The target was a transcription termination/antitermination NusG family protein from Erysipelotrichaceae.

Target sequence: MNWYIVHVKSGKCQEIIDYLNTDQNIYAFLPKMEKWFSNSHIKEFQTSYMYPDYIFIRTSLNQEEFKMKYDDFFRSIRQMADLLEYDGMIALTSVEQMLLEKMFDNQDVIKHSTGHIVDSHLMINEGPLIGLEKRIKKIDRHKRVAILDCNIFGRIMKVPLEVISKS

Starting minibinder sequence: MKFLKSAENSEEYKKALKEIEKVVKEYKENGYDDIFSVLTAIRKILMKYGLDIDPAPDVLQELMSN

A model of the two together, with the target as the first chain:
């Protein structure tokens, strides 16, 4: 499965997604993750957009097929959106794509993981961080995030983690 | 509005064009703020008649021209 990324400049993300998704070979989406929300009355994980101006495209079309079908489209909308290129039509490294594929659920959401600390060692009990422990650079327990050794779109990747106990 | 030159004379193209003209007329009369909703409607019409065409270059040129 091939991935492409579109950076939207116009605020028309969903409309572009809906257009692209008319093609049965295209799955375009805005990825989401859970984020910890806390005020005096509410403390809970809430779902929000990870990258609100970046459309992710999954497709069976290879680079040549995708360019043949959509190059004129993206040229015609270039004032509103850019198809990001990294080594041609690919805007993510293979490592970046693998991490996201592992962490997304079947609704393209990164849910929070849970874990506990024993003798300064983090152990992941549930969630998408299972199997990614070596990627965790540090933890912010107050903000309920794990900071990964990965940057996507120039942004440090922070994913939801709740440490439920420390001993 | 003219796209898919190789299909211009097909019966399917002619039927699709009639429906597309209604969508374009409604857009022009109502002043849709969202051109991609129009593109989506047009592409669905083309697919209904078996035409796997990206209408966006021609439609954007027509609807966003001066």

All structures and outcomes below were predicted by computation, and none was measured in the laboratory.

## Round 1

The binder substitution F36Y was predicted to diminish binding sharply relative to the starting design, the first reference. F36, in binder helix 2, had rested against target K12, E15, I16, F73, I77 and M80, whereas the variant could not be placed reliably. This largely nonpolar patch probably accommodated the added hydroxyl poorly.

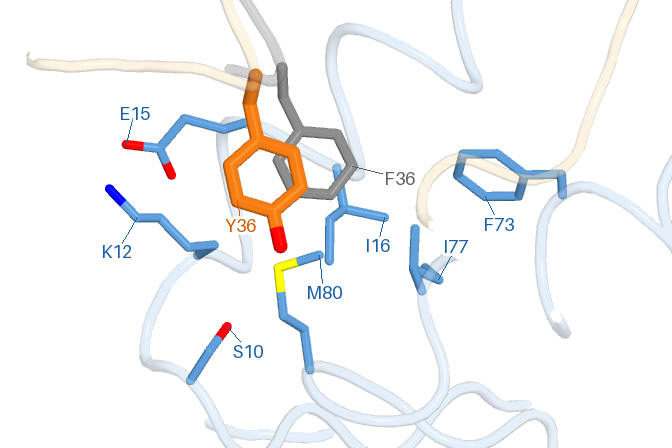
F36Y laid onto the reference pose near target I16, F73, I77 and M80, with the old side chain gray, the new one orange and target residues blue. These views use one predicted model apiece and draw its polar contacts as dashes; some don't hold up in repeat predictions, and the text doesn't count them.

## Round 2

D34S+F36Y gave a far poorer predicted binder. Serine removed a negative charge from a binder loop beside target E15, but no dependable pose emerged. Any relief of repulsion was apparently too small to offset the tyrosine.

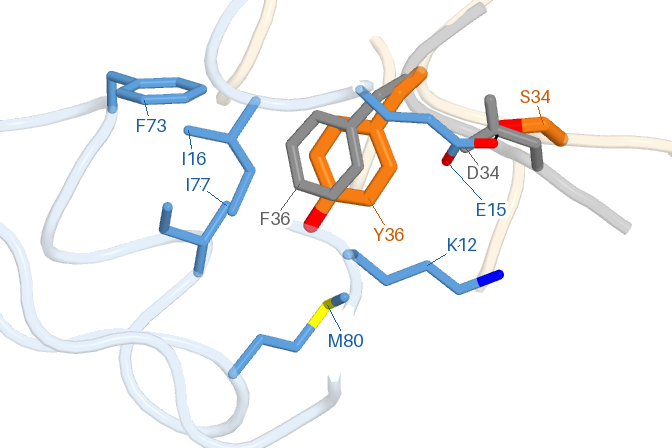
D34S+F36Y with target K12, E15, I16 and F73.

## Round 3

With F36H, predicted binding was much weaker. The contacts of F36 gave way to an uncertain pose, again suggesting that a polar ring was ill suited to the patch around target I16 and M80.

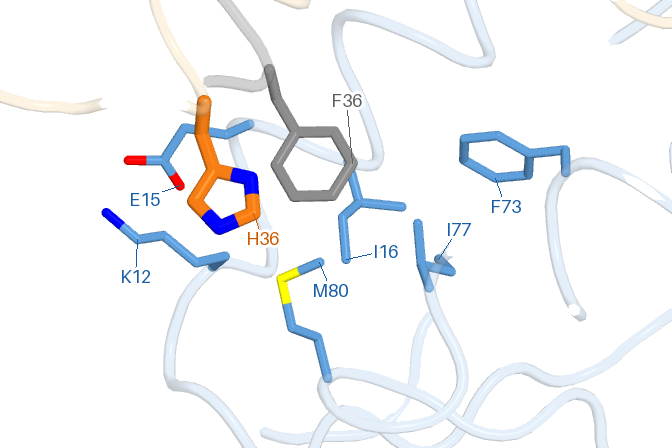
F36H laid onto the reference pose, with target I16, F73, I77 and M80.

## Round 4

L39H+R43K was far inferior by the score. In binder helix 2, L39 had touched target Y19, while R43 had lain against target Y19 and Y70, hydrogen-bonded to T22 and Y70, and formed a salt bridge with D23. The variant had no reliable pose. Placing a polar histidine against Y19 may have been costly, but the two substitutions were not separated.

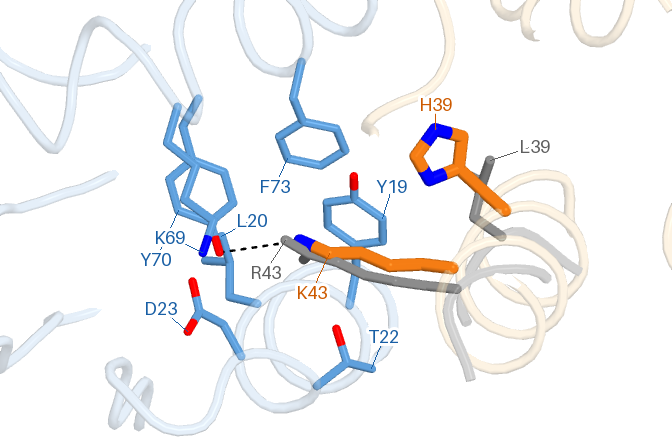
L39H+R43K with target Y19, T22, D23 and Y70.

## Round 5

S37K was predicted to boost binding and entered the reference. Neither serine nor lysine at this helix 2 position made a persistent contact with the target, so the contacts did not explain the gain.

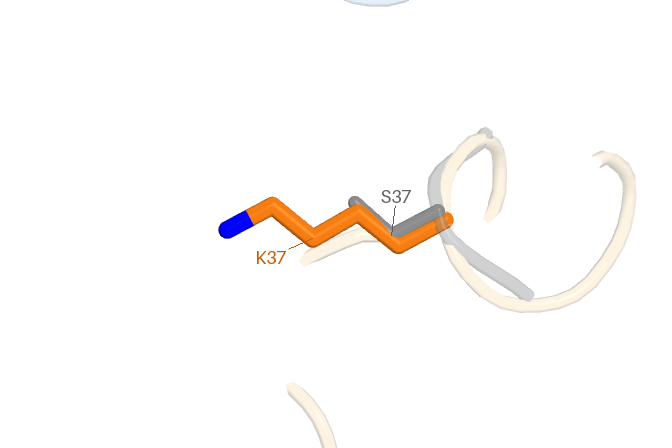
S37K, with no target residue near enough to be drawn.

## Round 6

The D54N+A56R variant was expected to be a stronger binder, and both substitutions were carried forward. In the loop before binder helix 3, N54 retained the hydrogen bond to target Y19, added one to the backbone of K69 and rested against Y70. Unlike aspartate, asparagine can donate a hydrogen bond to a backbone carbonyl, which may have helped. Binder R56 lost alanine's contact with target F73, and binder R43 no longer packed against target Y70. Neither substitution could be credited alone.

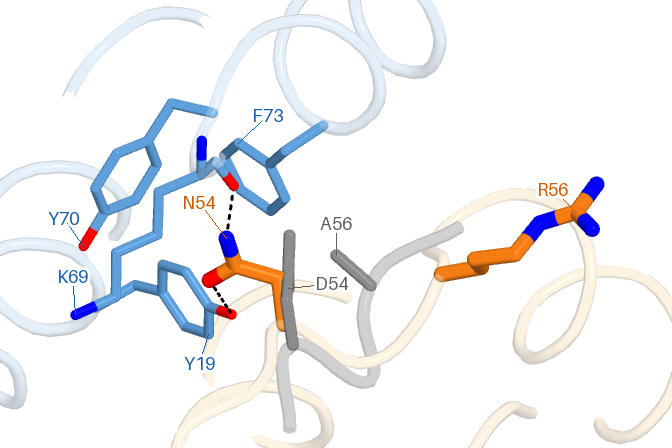
D54N+A56R with target Y19, K69, Y70 and F73.

## Round 7

Predicted binding became far weaker with R43M. Methionine still touched target Y19 and T22, but lacked arginine's salt bridge to D23 and hydrogen bonds to T22 and Y70. Binder N54 also lost its hydrogen bond to target Y19, and binder K44 its contact with target T22. Nonpolar contact alone seemed insufficient at position 43.

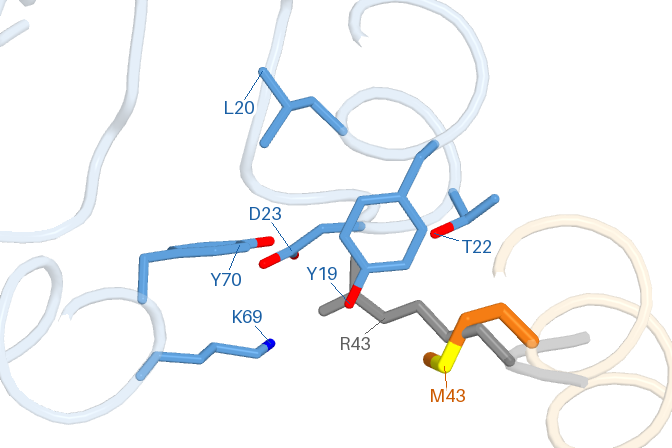
R43M with target Y19, T22, D23 and Y70.

## Round 8

E12N+D34E yielded a poorer predicted binder. Binder position 12, in helix 1, had no lasting target contact in either form. Binder E34 kept the salt bridge to target K12 and remained near the like charge of E15, but no longer packed against it. The longer acid may have fitted less well, although its effect was not isolated.

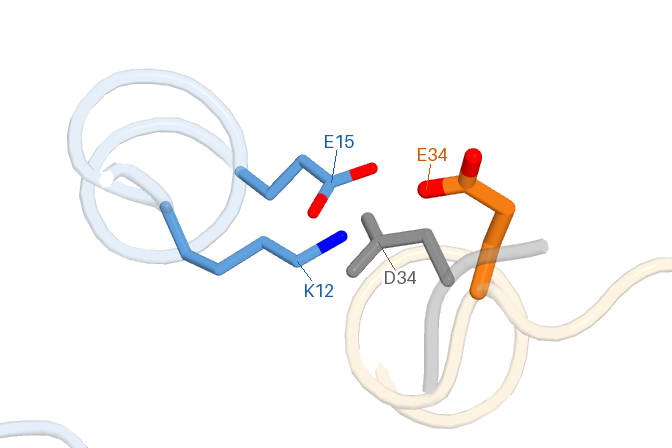
D34E with target K12 and E15.

## Round 9

F36V+K44N was predicted to diminish binding greatly. The smaller valine reached target E15, I16 and M80 but not K12 or I77, and N44 in binder helix 2 only grazed target T22, on which lysine had rested. Binder R43 lost its salt bridge to target D23. New contacts, including a salt bridge from binder K37 to target E15, evidently did not compensate.

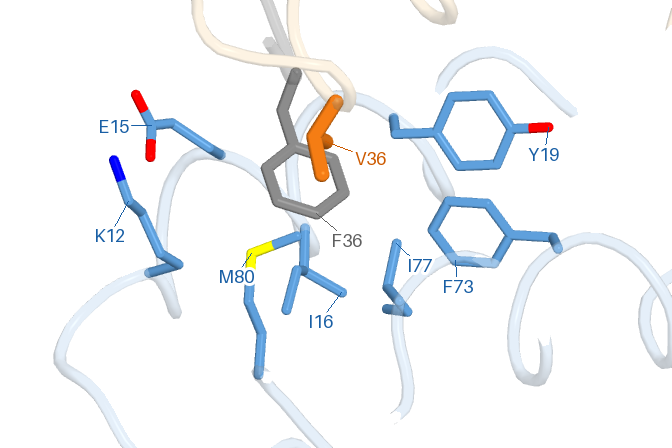
F36V with target K12, E15, I16, I77 and M80.

## Round 10

F36H+N54D was much inferior by the score, and its pose was unresolved. It combined the histidine disfavored in round 3 with removal of the amide that had bonded to the backbone of target K69. The reversion's own cost could not be determined.

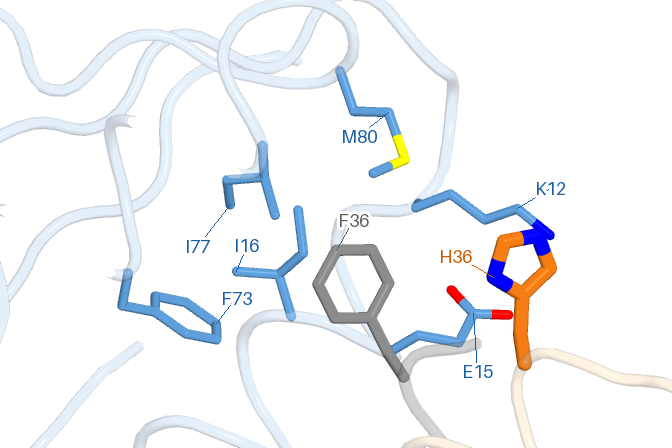
F36H laid onto the reference pose, with target E15, I16, I77 and M80.

## Round 11

The R43E+K44E variant was expected to be a far weaker binder. Two positive side chains that had contacted target T22 became negative, and no trustworthy pose remained. Repulsion from target D23, formerly arginine's salt-bridge partner, was a plausible cause.

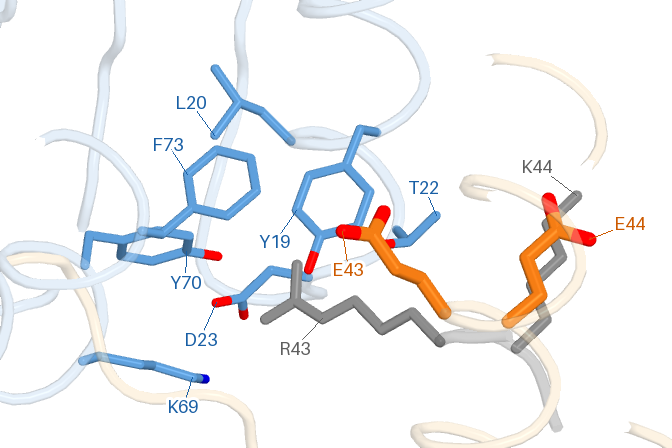
R43E+K44E laid onto the reference pose, with target Y19, T22, D23 and Y70.

## Round 12

D33E+F36A left predicted binding much weaker, with no dependable placement on the target. Binder loop residue D33 had only brushed target K12, whereas F36 had made extensive contact. Loss of the ring was therefore the likelier cause, though alanine was not tried alone.

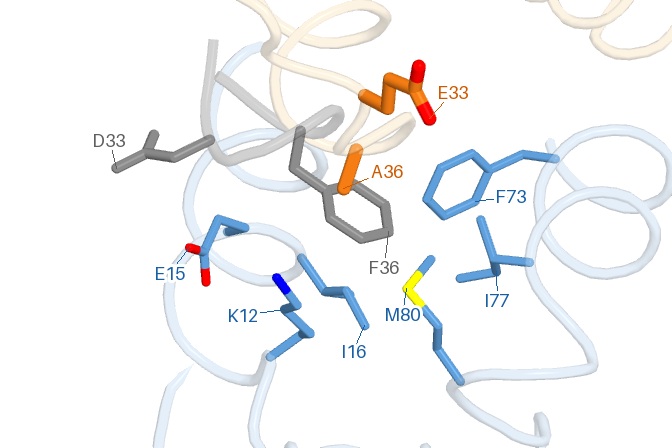
D33E+F36A with target K12, I16, I77 and M80.

## Round 13

F36M+R43K was superior by the score and became the reference. M36 kept contact with target E15, I16 and M80, and exchanged K12 and I77 for Y19 and F73, perhaps because a flexible nonpolar chain could adapt to the patch. K43 lay against target Y19 and T22, preserving the positive charge without arginine's hydrogen bonds or salt bridge. Binder T40 and D58 gained contacts with target Y19 and S76, respectively. The gain belonged to the pair, but the tolerance of lysine here pointed to L39H as the likelier liability in round 4.

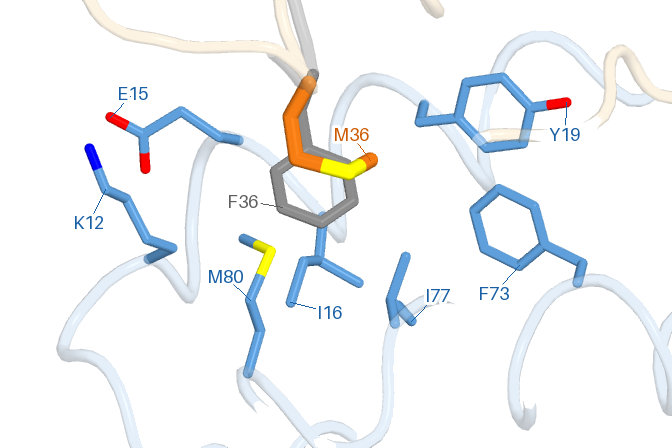
F36M with target E15, I16, Y19, F73 and M80.

## Round 14

E26K+D34E was predicted to diminish binding. Position 26, in binder helix 1, made no sustained target contact before or after. Binder E34 lost aspartate's packing against target K12 and E15 and its salt bridge to K12, while staying near the negative E15. As in round 8, this suggested a preference for the shorter acid without isolating it.

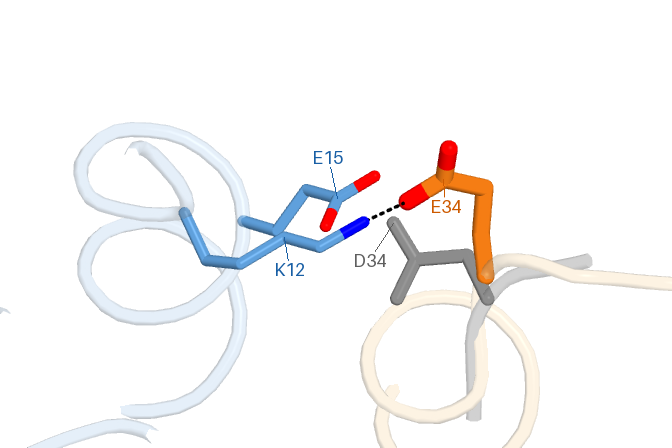
D34E with target K12 and E15.

## Round 15

K43V+P57Y produced a far poorer predicted binder. Valine retained contact with target Y19 and T22 but carried no charge. In binder helix 3, P57 had sat against target F73, S76 and I77, and tyrosine traded F73 for M80. The lost charge, the replacement of a compact, rigid proline, or both could have been responsible.

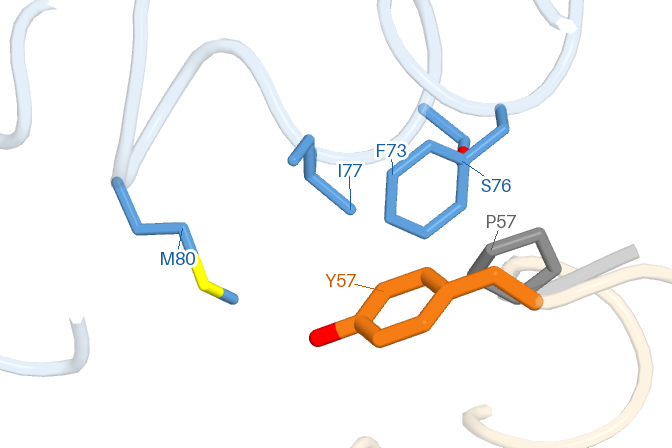
P57Y with target F73, S76, I77 and M80.

## Round 16

Predicted binding was essentially unchanged by K37R, so lysine was retained. Arginine formed a salt bridge with target E15, which lysine had scarcely reached. The cost of desolvating and ordering the charged groups may have cancelled the benefit.

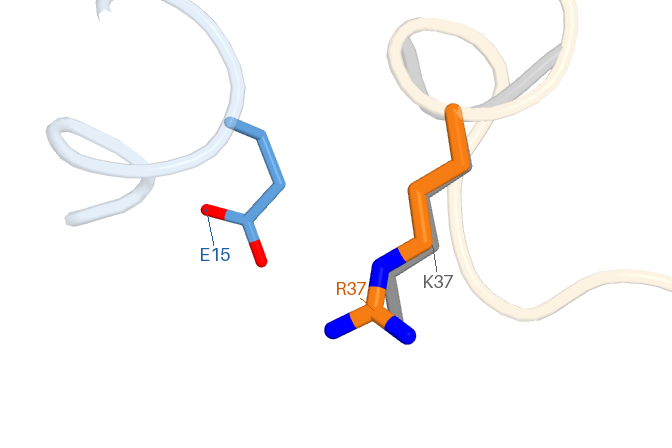
K37R with target E15.

## Round 17

With L39I+P57N, the design was expected to be a much weaker binder, and the reference stood. I39 still touched target Y19. N57 contacted target D72 and hydrogen-bonded to S76, giving up proline's packing against F73, S76 and I77. Binder K43 and D58 also stopped packing against target T22 and S76, respectively. Lost nonpolar contact at position 57 was a plausible cause, although the β-branched isoleucine may also have disturbed helix 2.

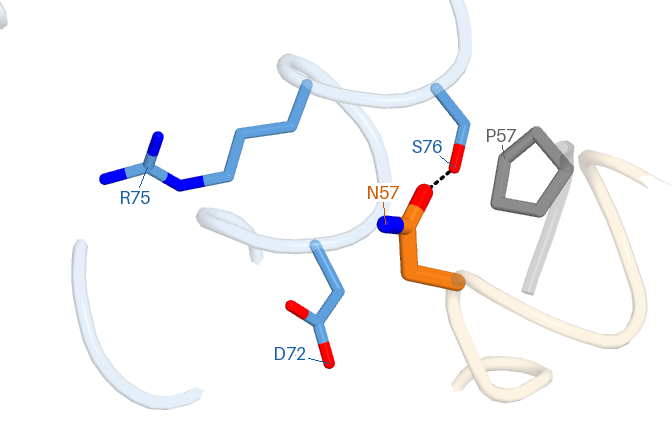
P57N, with the old binder laid onto the new pose, near target D72, R75 and S76.

## Final design and target preferences

The best design, from round 13, carried F36M+S37K+R43K+D54N+A56R. It was a far better predicted binder than the starting design, and its interface was modelled with confidence.

Final sequence: MKFLKSAENSEEYKKALKEIEKVVKEYKENGYDDIMKVLTAIKKILMKYGLDINPRPDVLQELMSN

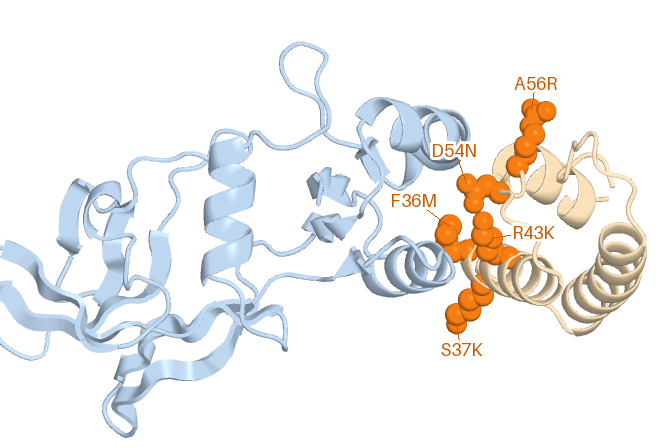
The final complex, with the target pale blue, the binder pale orange and side chains that differ from the start as orange spheres.

The predictions favored a large nonpolar side chain, methionine or phenylalanine, at binder position 36 against target I16, M80 and their neighbors. At binder position 43 they favored a long, positive side chain, lysine or arginine, across target Y19 and T22. Binder L39 and T40 also met target Y19, and N54 linked it to the backbone of target K69 through hydrogen bonds. The best design kept P57 against target F73, S76 and I77, with binder D34 and D52 paired to target K12 and K69, respectively. Lysine was preferred over serine at binder position 37 for no evident structural reason, and arginine served about equally well.

The clearest choices to avoid were tyrosine or histidine at position 36 and uncharged methionine at 43. On the less direct evidence of paired substitutions, the predictions also disfavored small residues at 36, glutamate at 34, acids at 43 and 44, and replacement of L39 or P57.